Side-chain edits to a minibinder against a histidine kinase

The target is a histidine kinase from Phyllobacteriaceae.

Target sequence: MGKPLVLVVDDEALIALDMESTLSEAGFAVALAATCSQAKRFLADHTPAAAILDVRLSDGETVDAAKTLAARAVPFVVYSGLGVEETHEAFSPGVRVMKPAGPAEVVRALKAMTAGQQKMTG

Starting binder sequence: SLPLSAAELLAFQRKVVKALRQYRKRLEAGMPELAGKKFVESVHSLFKEYGSPGTKDQIQKILDKFKNRVGDPEVARRLQAAFDEVFN

The two are predicted to dock like this:
């Protein structure tokens, strides 16, 4: 069993790649999706250990990804500048981190979520 | 004038972000002149490797996002000046 895989969904290269580097340094494997279509394709074939979702991308909102992750009990961070009232209810199961918080704060939230899911027995 | 493949574009963007992460790290270490010099060197290297007119615009888009997130207008101006130095 390798590193836990995190799906990062964000269409801004700086954000996605800065996040990828920070996650890799923290011991995660990373898959990137820059569009809702890419995220959907990834989730059709894979279930990540966790995800980081931007709410709005160039091809729409990541509502379907949020619904899929929730249905599979996959924890996710909602990484957005939008408040609770401004986002679809599908994002409600996610842990919110407000932009412009840096990738370290996001990774800290992810570590808390995935550490709580680690088995204590061998 | 062939466009970059998706994989080539991603590899390019990774190198730009790496240069910006190193710039940030050098600033945090109190080395702003070294940060600028190394950033210029990195951008020159990227143009040698990828060598297209659209390369400047692609780097500028990422740079603009970085400047917005840094929160310090003087750092933003210095970084832009370093980038502009490549093109004189």
């Amino acid at each position: 069993m390798g590193k836990p895989l995190v799906l990062v969904v964000d269409d801004e290269a700086l954000i996605a790649l800065d996040m990828e580097s920070t996650l890799s340094e923290a011991g995660f494997a990373v898959a990137l999706a820059a569009t809702c279509s890419q995220a959907k394709r990834f989730l059709a074939d894979h279930t990540p250990a966790a995800a980081i979702l931007d709410v709005r991308l160039s091809d729409g909102e990541t509502v379907d990804a949020a619904k899929t992750l929730a249905a599979r009990a996959v924890p996710f961070v909602v990484y957005s500048g939008l408040g609770v009232e401004e986002t679809h209810e599908a994002f409600s199961p996610g842990v919110r981190v407000m932009k412009p918080a840096g990738p370290a704060e996001v990774v800290r939230a992810l570590k808390a979520m995935t550490a709580g899911q680690q088995k204590m027995t061998g | 004038s062939l466009p970059l493949s998706a994989a080539e574009l991603l590899a390019f963007q990774r190198k730009v972000v790496k240069a910006l992460r190193q710039y940030r790290k050098r600033l945090e270490a109190g080395m702003p002149e070294l940060a600028g010099k190394k950033f210029v060197e990195s951008v020159h290297s990227l143009f040698k490797e990828y060598g297209s007119p659209g390369t400047k615009d692609q780097i500028q888009k990422i740079l603009d996002k970085f400047k917005n997130r840094v929160g310090d207008p003087e750092v933003a101006r210095r970084l832009q000046a370093a980038f502009d130095e490549v093109f004189n």

All structures, and all verdicts on whether an edit strengthens, weakens or maintains binding, are computed rather than measured.

Round 1 makes the edit R24K in the binder's first helix, where the arginine forms a salt bridge with target D18. The edit is computed to be strongly unfavorable, and the starting design remains the incumbent, the best so far. The variant cannot be placed reliably on the target. Lysine keeps the positive charge, so charge alone does not seem to be what matters here.

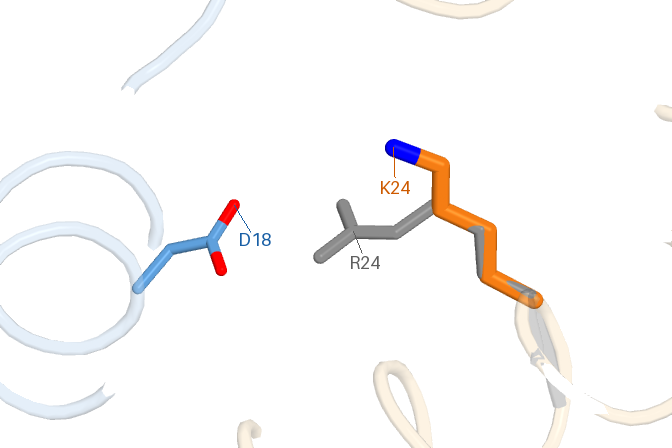
R24K overlaid on the earlier pose near target D18, with the old side chain gray, the new one orange and target residues blue. Each close-up shows one of several predicted models, with close polar atoms joined by dashes; the text goes by what most predictions agree on, which may be fewer bonds.

Round 2 tries K65M in the binder's third helix, replacing a lysine that lies against target E12 and pairs with its charge. This is computed to be neutral and is not kept. The pose shifts, M65 finds no lasting partner, binder F66 leaves target L14, and binder R21 settles against target T22. The salt bridge appears dispensable.

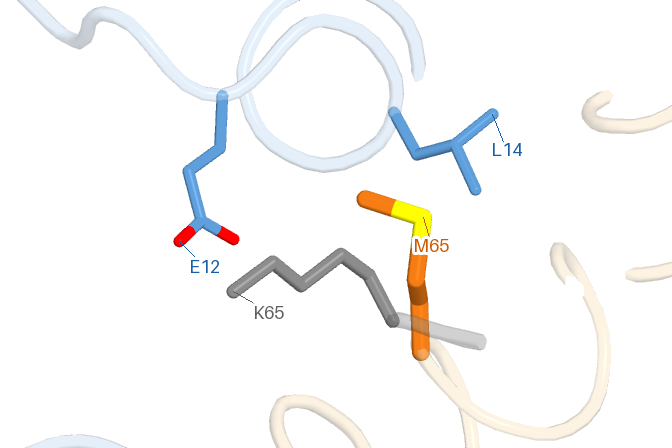
K65M with target E12 and L14.

Round 3 combines R24N and K65N, at positions that form salt bridges with target D18 and E12 respectively. The pair is computed to make no real difference, so the incumbent stays. N24 has no stable contact, N65 only grazes target L14, and binder R69 loses its hydrogen bond to target Y79. The contacts do not explain why losing R24 is tolerated here when R24K is not.

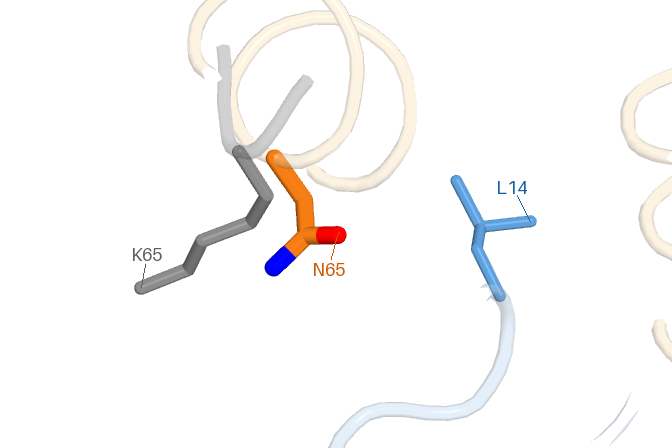
K65N beside target L14, with the old binder overlaid on the new pose.

Round 4 brings Q13F and R14M to the first helix. Binder Q13 brushes target A13 and L17, while R14 rests on target L17 and forms a salt bridge with target E20. Together the edits are computed to be highly unfavorable. No dependable pose emerges, and either the added bulk or the missing charge could be responsible.

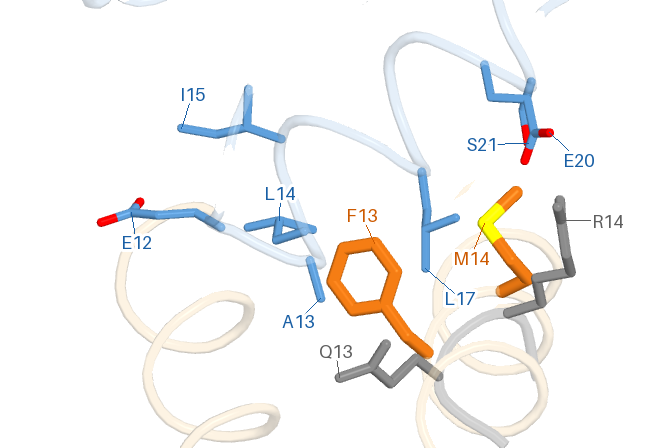
Q13F and R14M overlaid on the earlier pose, with target E12, A13, L14, I15, L17, E20 and S21.

In round 5, I62A shortens a third-helix side chain that sits against target L14. The computed effect is neutral, and the edit is set aside. Alanine hardly reaches target E12 and L14, but binder Q13 and V16 now meet that leucine, perhaps compensating.

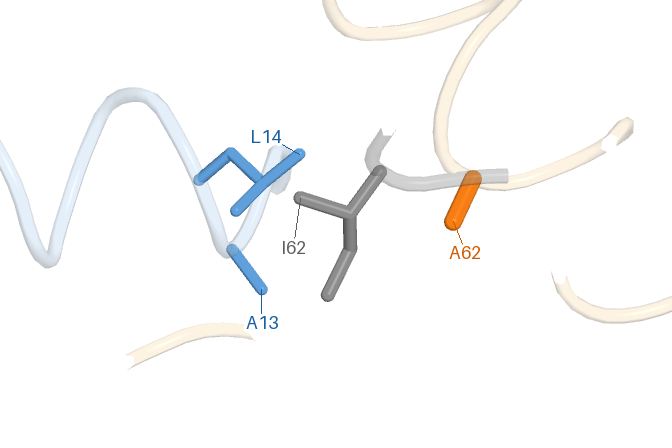
I62A with target A13 and L14.

Round 6 tests R69M, at a third-helix arginine that hydrogen-bonds to target Y79. It is computed to be favorable and enters the incumbent. Methionine lies against target L14 and I15, and these nonpolar side chains probably suit it better than they suit a charged group.

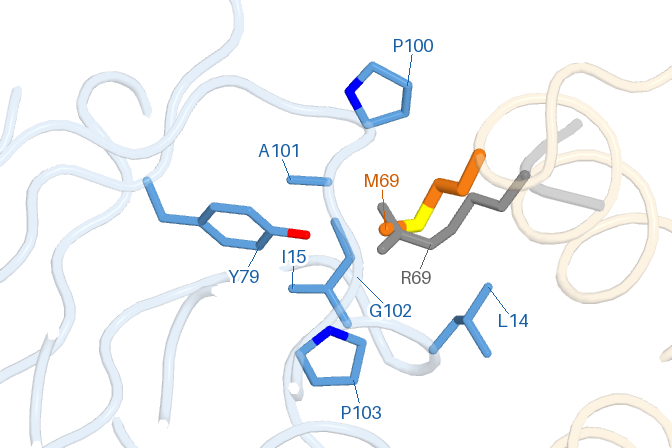
R69M with target L14, I15, Y79, P100, A101, G102 and P103.

Round 7 makes K65Q, where the lysine now leans on target L14. The edit is computed to be unfavorable and is dropped. Glutamine touches target E12 and L14 and hydrogen-bonds to that leucine's backbone, so the contacts offer no clear reason for the decline.

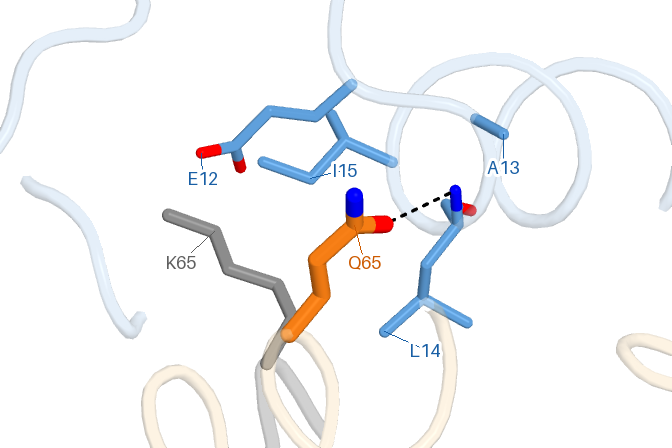
K65Q with target E12, A13, L14 and I15.

Round 8 applies R24V to the arginine paired with target D18. Valine is computed to be very unfavorable, and the variant has no trustworthy pose. Losing the salt bridge cannot be the whole story, given round 3. Valine's modest helix propensity may contribute.

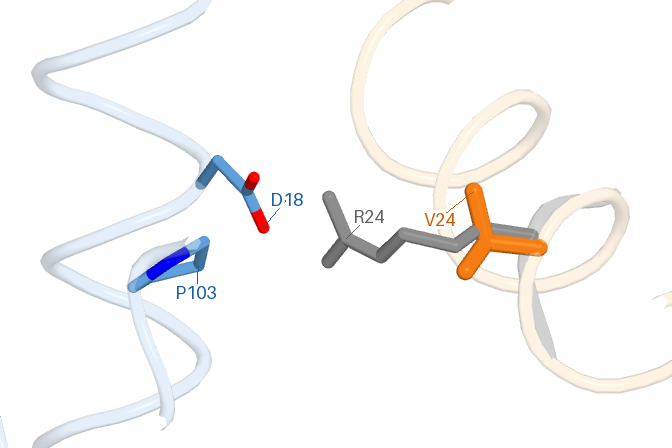
R24V overlaid on the earlier pose, with target D18 and P103.

Round 9 joins R21E with I62T. Binder R21, in the first helix, forms salt bridges with target D18 and E25, lies against target D18 and S21, and hydrogen-bonds to target T22 and the D18 backbone. Binder I62 contacts target L14. The combination is computed to be unfavorable. E21 hydrogen-bonds to target S21 but sits near the like charge of target E25. T62 only skims target L14, which binder V17 leaves, while binder M69 reaches target D18. Repulsion is a plausible cause, though neither edit is tested alone.

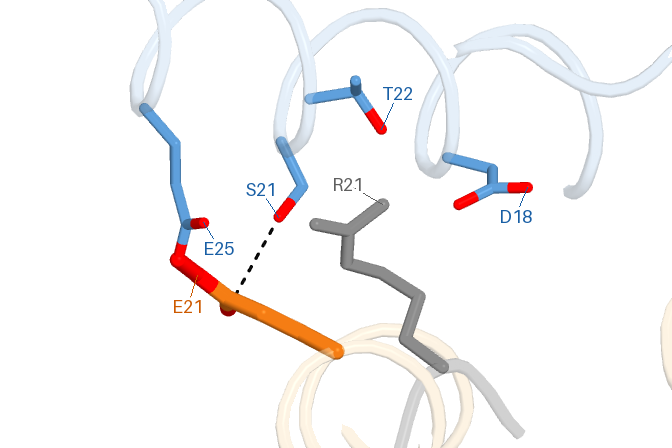
R21E with target D18, S21, T22 and E25.

In round 10, F66Y adds a hydroxyl to a third-helix ring that rests on target L14. This is computed to be unfavorable. Y66 still meets that leucine, which gains binder V16 and loses binder K65 as neighbors. At target D18, binder M69 gains contact while R21 loses its packing and backbone hydrogen bond. A larger, more polar ring may fit this nonpolar spot poorly.

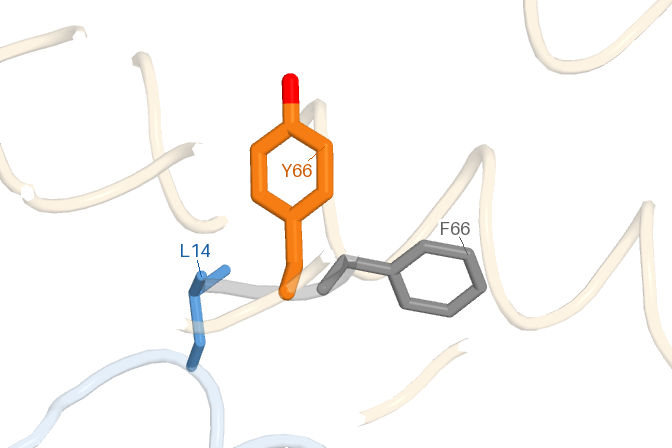
F66Y with target L14.

Round 11 tries R14N, replacing the arginine that covers target L17 and pairs with target E20. The result is computed to be severely unfavorable, with no credible bound arrangement. Short, neutral asparagine can probably supply neither the packing nor the charge.

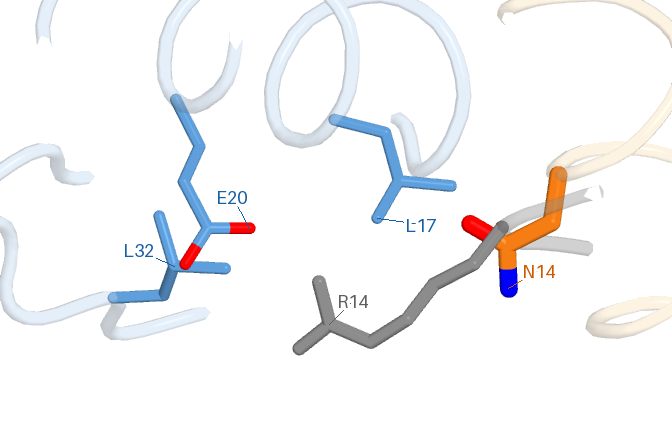
R14N with target L17, E20 and L32.

Round 12 uses K65E to reverse the charge of the lysine lying on target L14. The reversal is computed to be strongly unfavorable. The pose is too uncertain to read, but repulsion from target E12 could explain why glutamate fares worse than uncharged replacements.

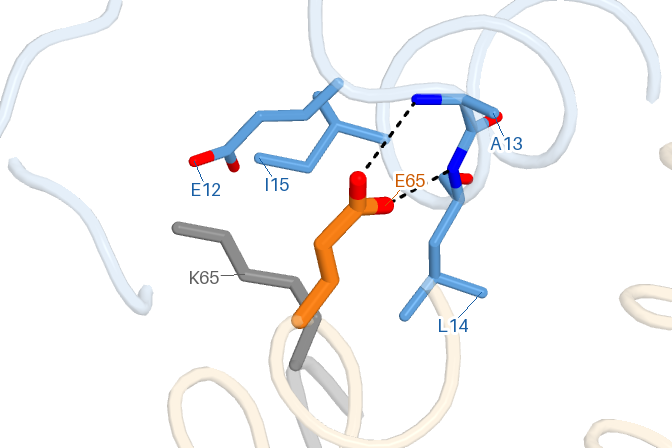
K65E with target E12, A13, L14 and I15.

Round 13 makes M69L, at the methionine touching target L14 and I15. Leucine is computed to be about equivalent, so methionine stays. L69 only brushes those residues. Binder Q13 takes up contact with target L14 as V17 loses it, and binder R21 gives up its packing and backbone hydrogen bond at target D18. Nonpolar character may matter more than exact shape at position 69.

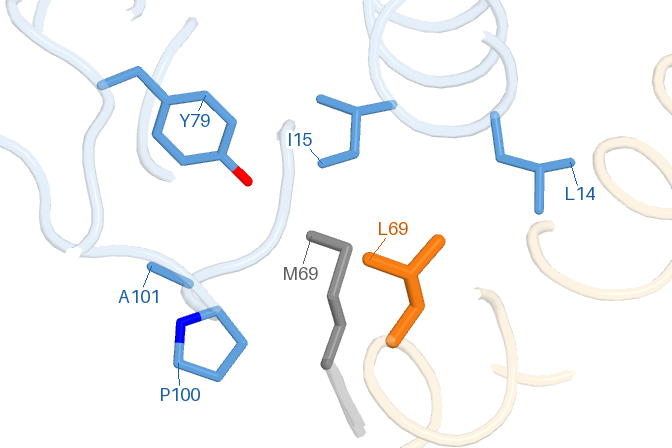
M69L with target L14, I15, Y79, P100 and A101.

Round 14 pairs R21K with M69L. The arginine engages target D18, S21, T22 and E25, and the methionine target L14 and I15. The pair is computed to be highly unfavorable and yields no reliable pose. Since M69L alone is neutral, R21K is the likely cause, presumably because lysine cannot reproduce the spread of hydrogen bonds from arginine's guanidinium group.

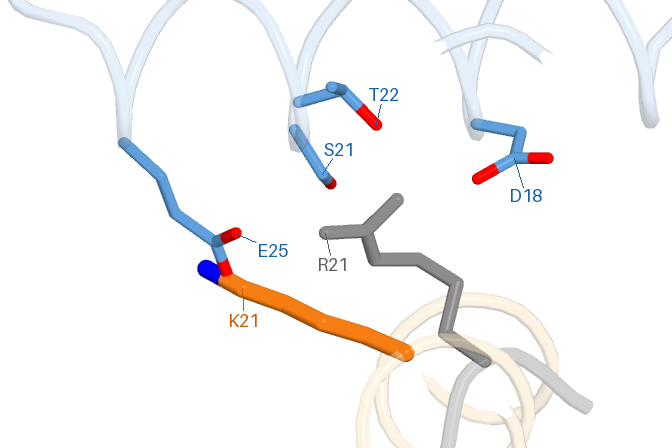
R21K overlaid on the earlier pose, with target D18, S21, T22 and E25.

In round 15, F66L replaces the ring against target L14, on an incumbent that still carries only R69M. The edit is computed to be strongly favorable and is carried forward. L66 itself scarcely touches target L14, but binder Q13 and V16 close on it and M69 reaches target D18. Binder V17 leaves target L14, and R21 loses its packing and backbone hydrogen bond at target D18. A smaller side chain may let the helices seat better, although similar shifts accompany F66Y, so the contacts do not fully explain the gain.

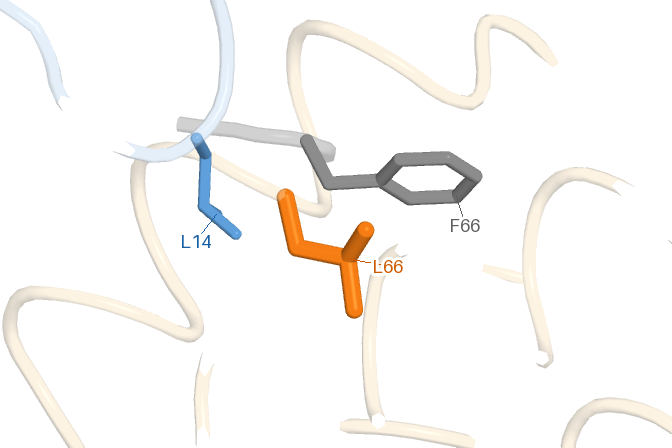
F66L with target L14.

Round 16 tests R14E, at the arginine that contacts target L17 and E20. Glutamate is computed to be unfavorable and is not adopted. It stays against target L17 but loses the salt bridge, the likely cost. The retained packing may be why it suffers less than asparagine, though the incumbents differ.

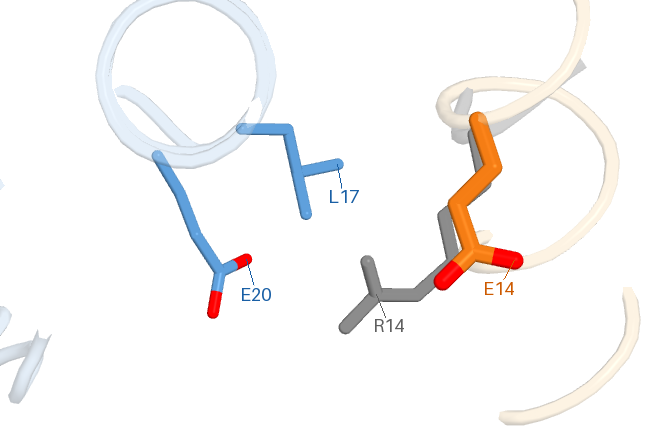
R14E with target L17 and E20.

Round 17 combines I62N and K65Q. In this incumbent, I62 sits on target L14, and K65 lies against target E12 in a salt bridge. Computed to be favorable, both edits join the incumbent. N62 only grazes target L14, while Q65 touches target E12 and hydrogen-bonds to the target's L14 backbone. Binder V17 returns to target L14, and R21 gains a salt bridge and a backbone hydrogen bond with target D18. K65Q alone is unfavorable in round 7, so the gain may come from N62 or depend on the changed surroundings, including binder L66.

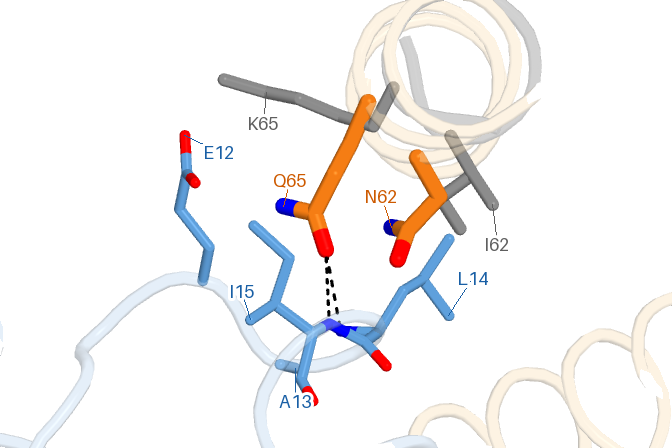
K65Q and I62N with target E12, A13, L14 and I15.

Round 18 puts V17N and L20H in the first helix. The valine nestles among target L14, L17 and D18, and binder L20 lightly touches target D18. These edits are computed to be unfavorable. N17 keeps target L17 and hydrogen-bonds to target S21 and the D18 backbone, but leaves target L14. H20 remains marginal, and binder R24 loses contact with target P103. The new hydrogen bonds may not repay the lost nonpolar packing, though the edits cannot be separated.

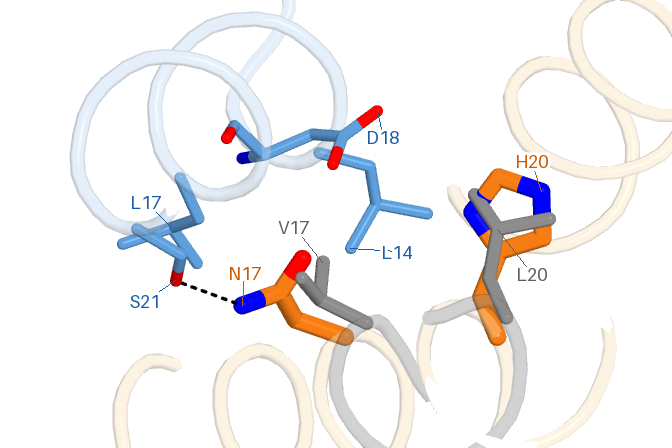
V17N and L20H with target L14, L17, D18 and S21.

Round 19 makes Q13H and R21Y, where the glutamine rests on target L14 and the arginine engages target D18, S21, T22 and E25. The outcome is computed to be very unfavorable. H13 lies against target A13 and L17, Y21 packs and hydrogen-bonds only at target T22, and binder V17 leaves target L14. Losing the salt bridges to target D18 and E25 is a likely reason, but Q13H may share the blame.

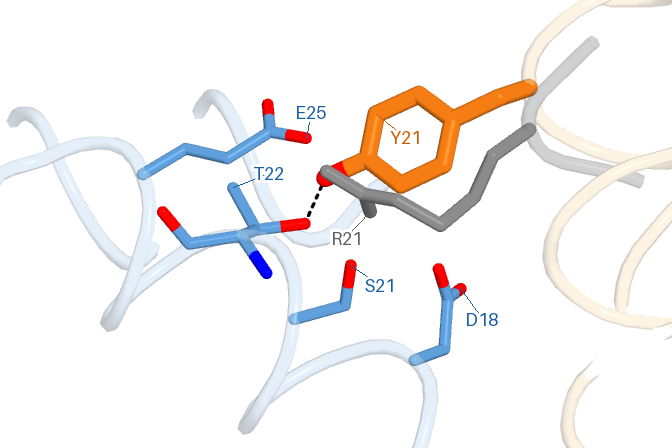
R21Y with target D18, S21, T22 and E25.

The best design overall is the incumbent from round 17, carrying I62N, K65Q, F66L and R69M. It is computed to be far more favorable than the start, and its interface is predicted with confidence.

Final binder sequence: SLPLSAAELLAFQRKVVKALRQYRKRLEAGMPELAGKKFVESVHSLFKEYGSPGTKDQIQKNLDQLKNMVGDPEVARRLQAAFDEVFN

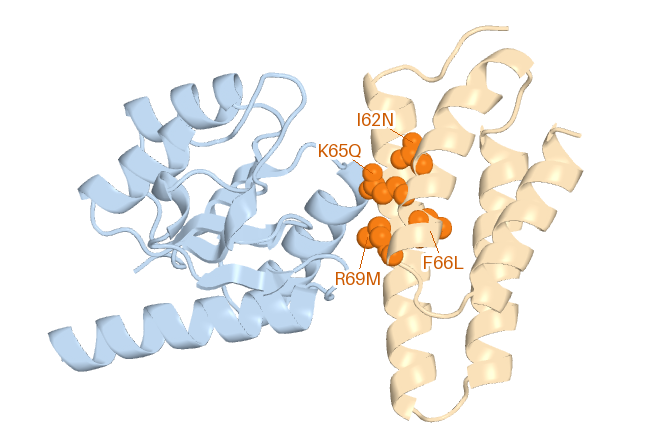
The final complex, with the target pale blue, the binder pale orange and side chains that differ from the start as orange spheres.

Against this target, the predictions favor first-helix arginines facing the acidic residues: binder R14 for target E20, R21 for target D18 and E25, and R24 for target D18. Every variant replacing R14 or R21 does worse, even one with lysine at 21. R24 is also the safer choice, although asparagine is tolerated there alongside K65N.

They also favor nonpolar cover for target L14, I15 and L17, supplied by binder L10, V16, V17 and M69 with help from Q13 and R14. On the binder's third helix, position 69 accepts methionine or leucine, and position 66 prefers leucine to either aromatic ring tried. Position 62 need not be large or hydrophobic, and asparagine there does well together with glutamine at 65.

The models disfavor acidic side chains at binder positions 14, 21 and 65, all of which face target carboxylates, along with lysine or valine at 24 and the polar pair N17 and H20. An added hydrogen bond does not by itself signal better predicted binding.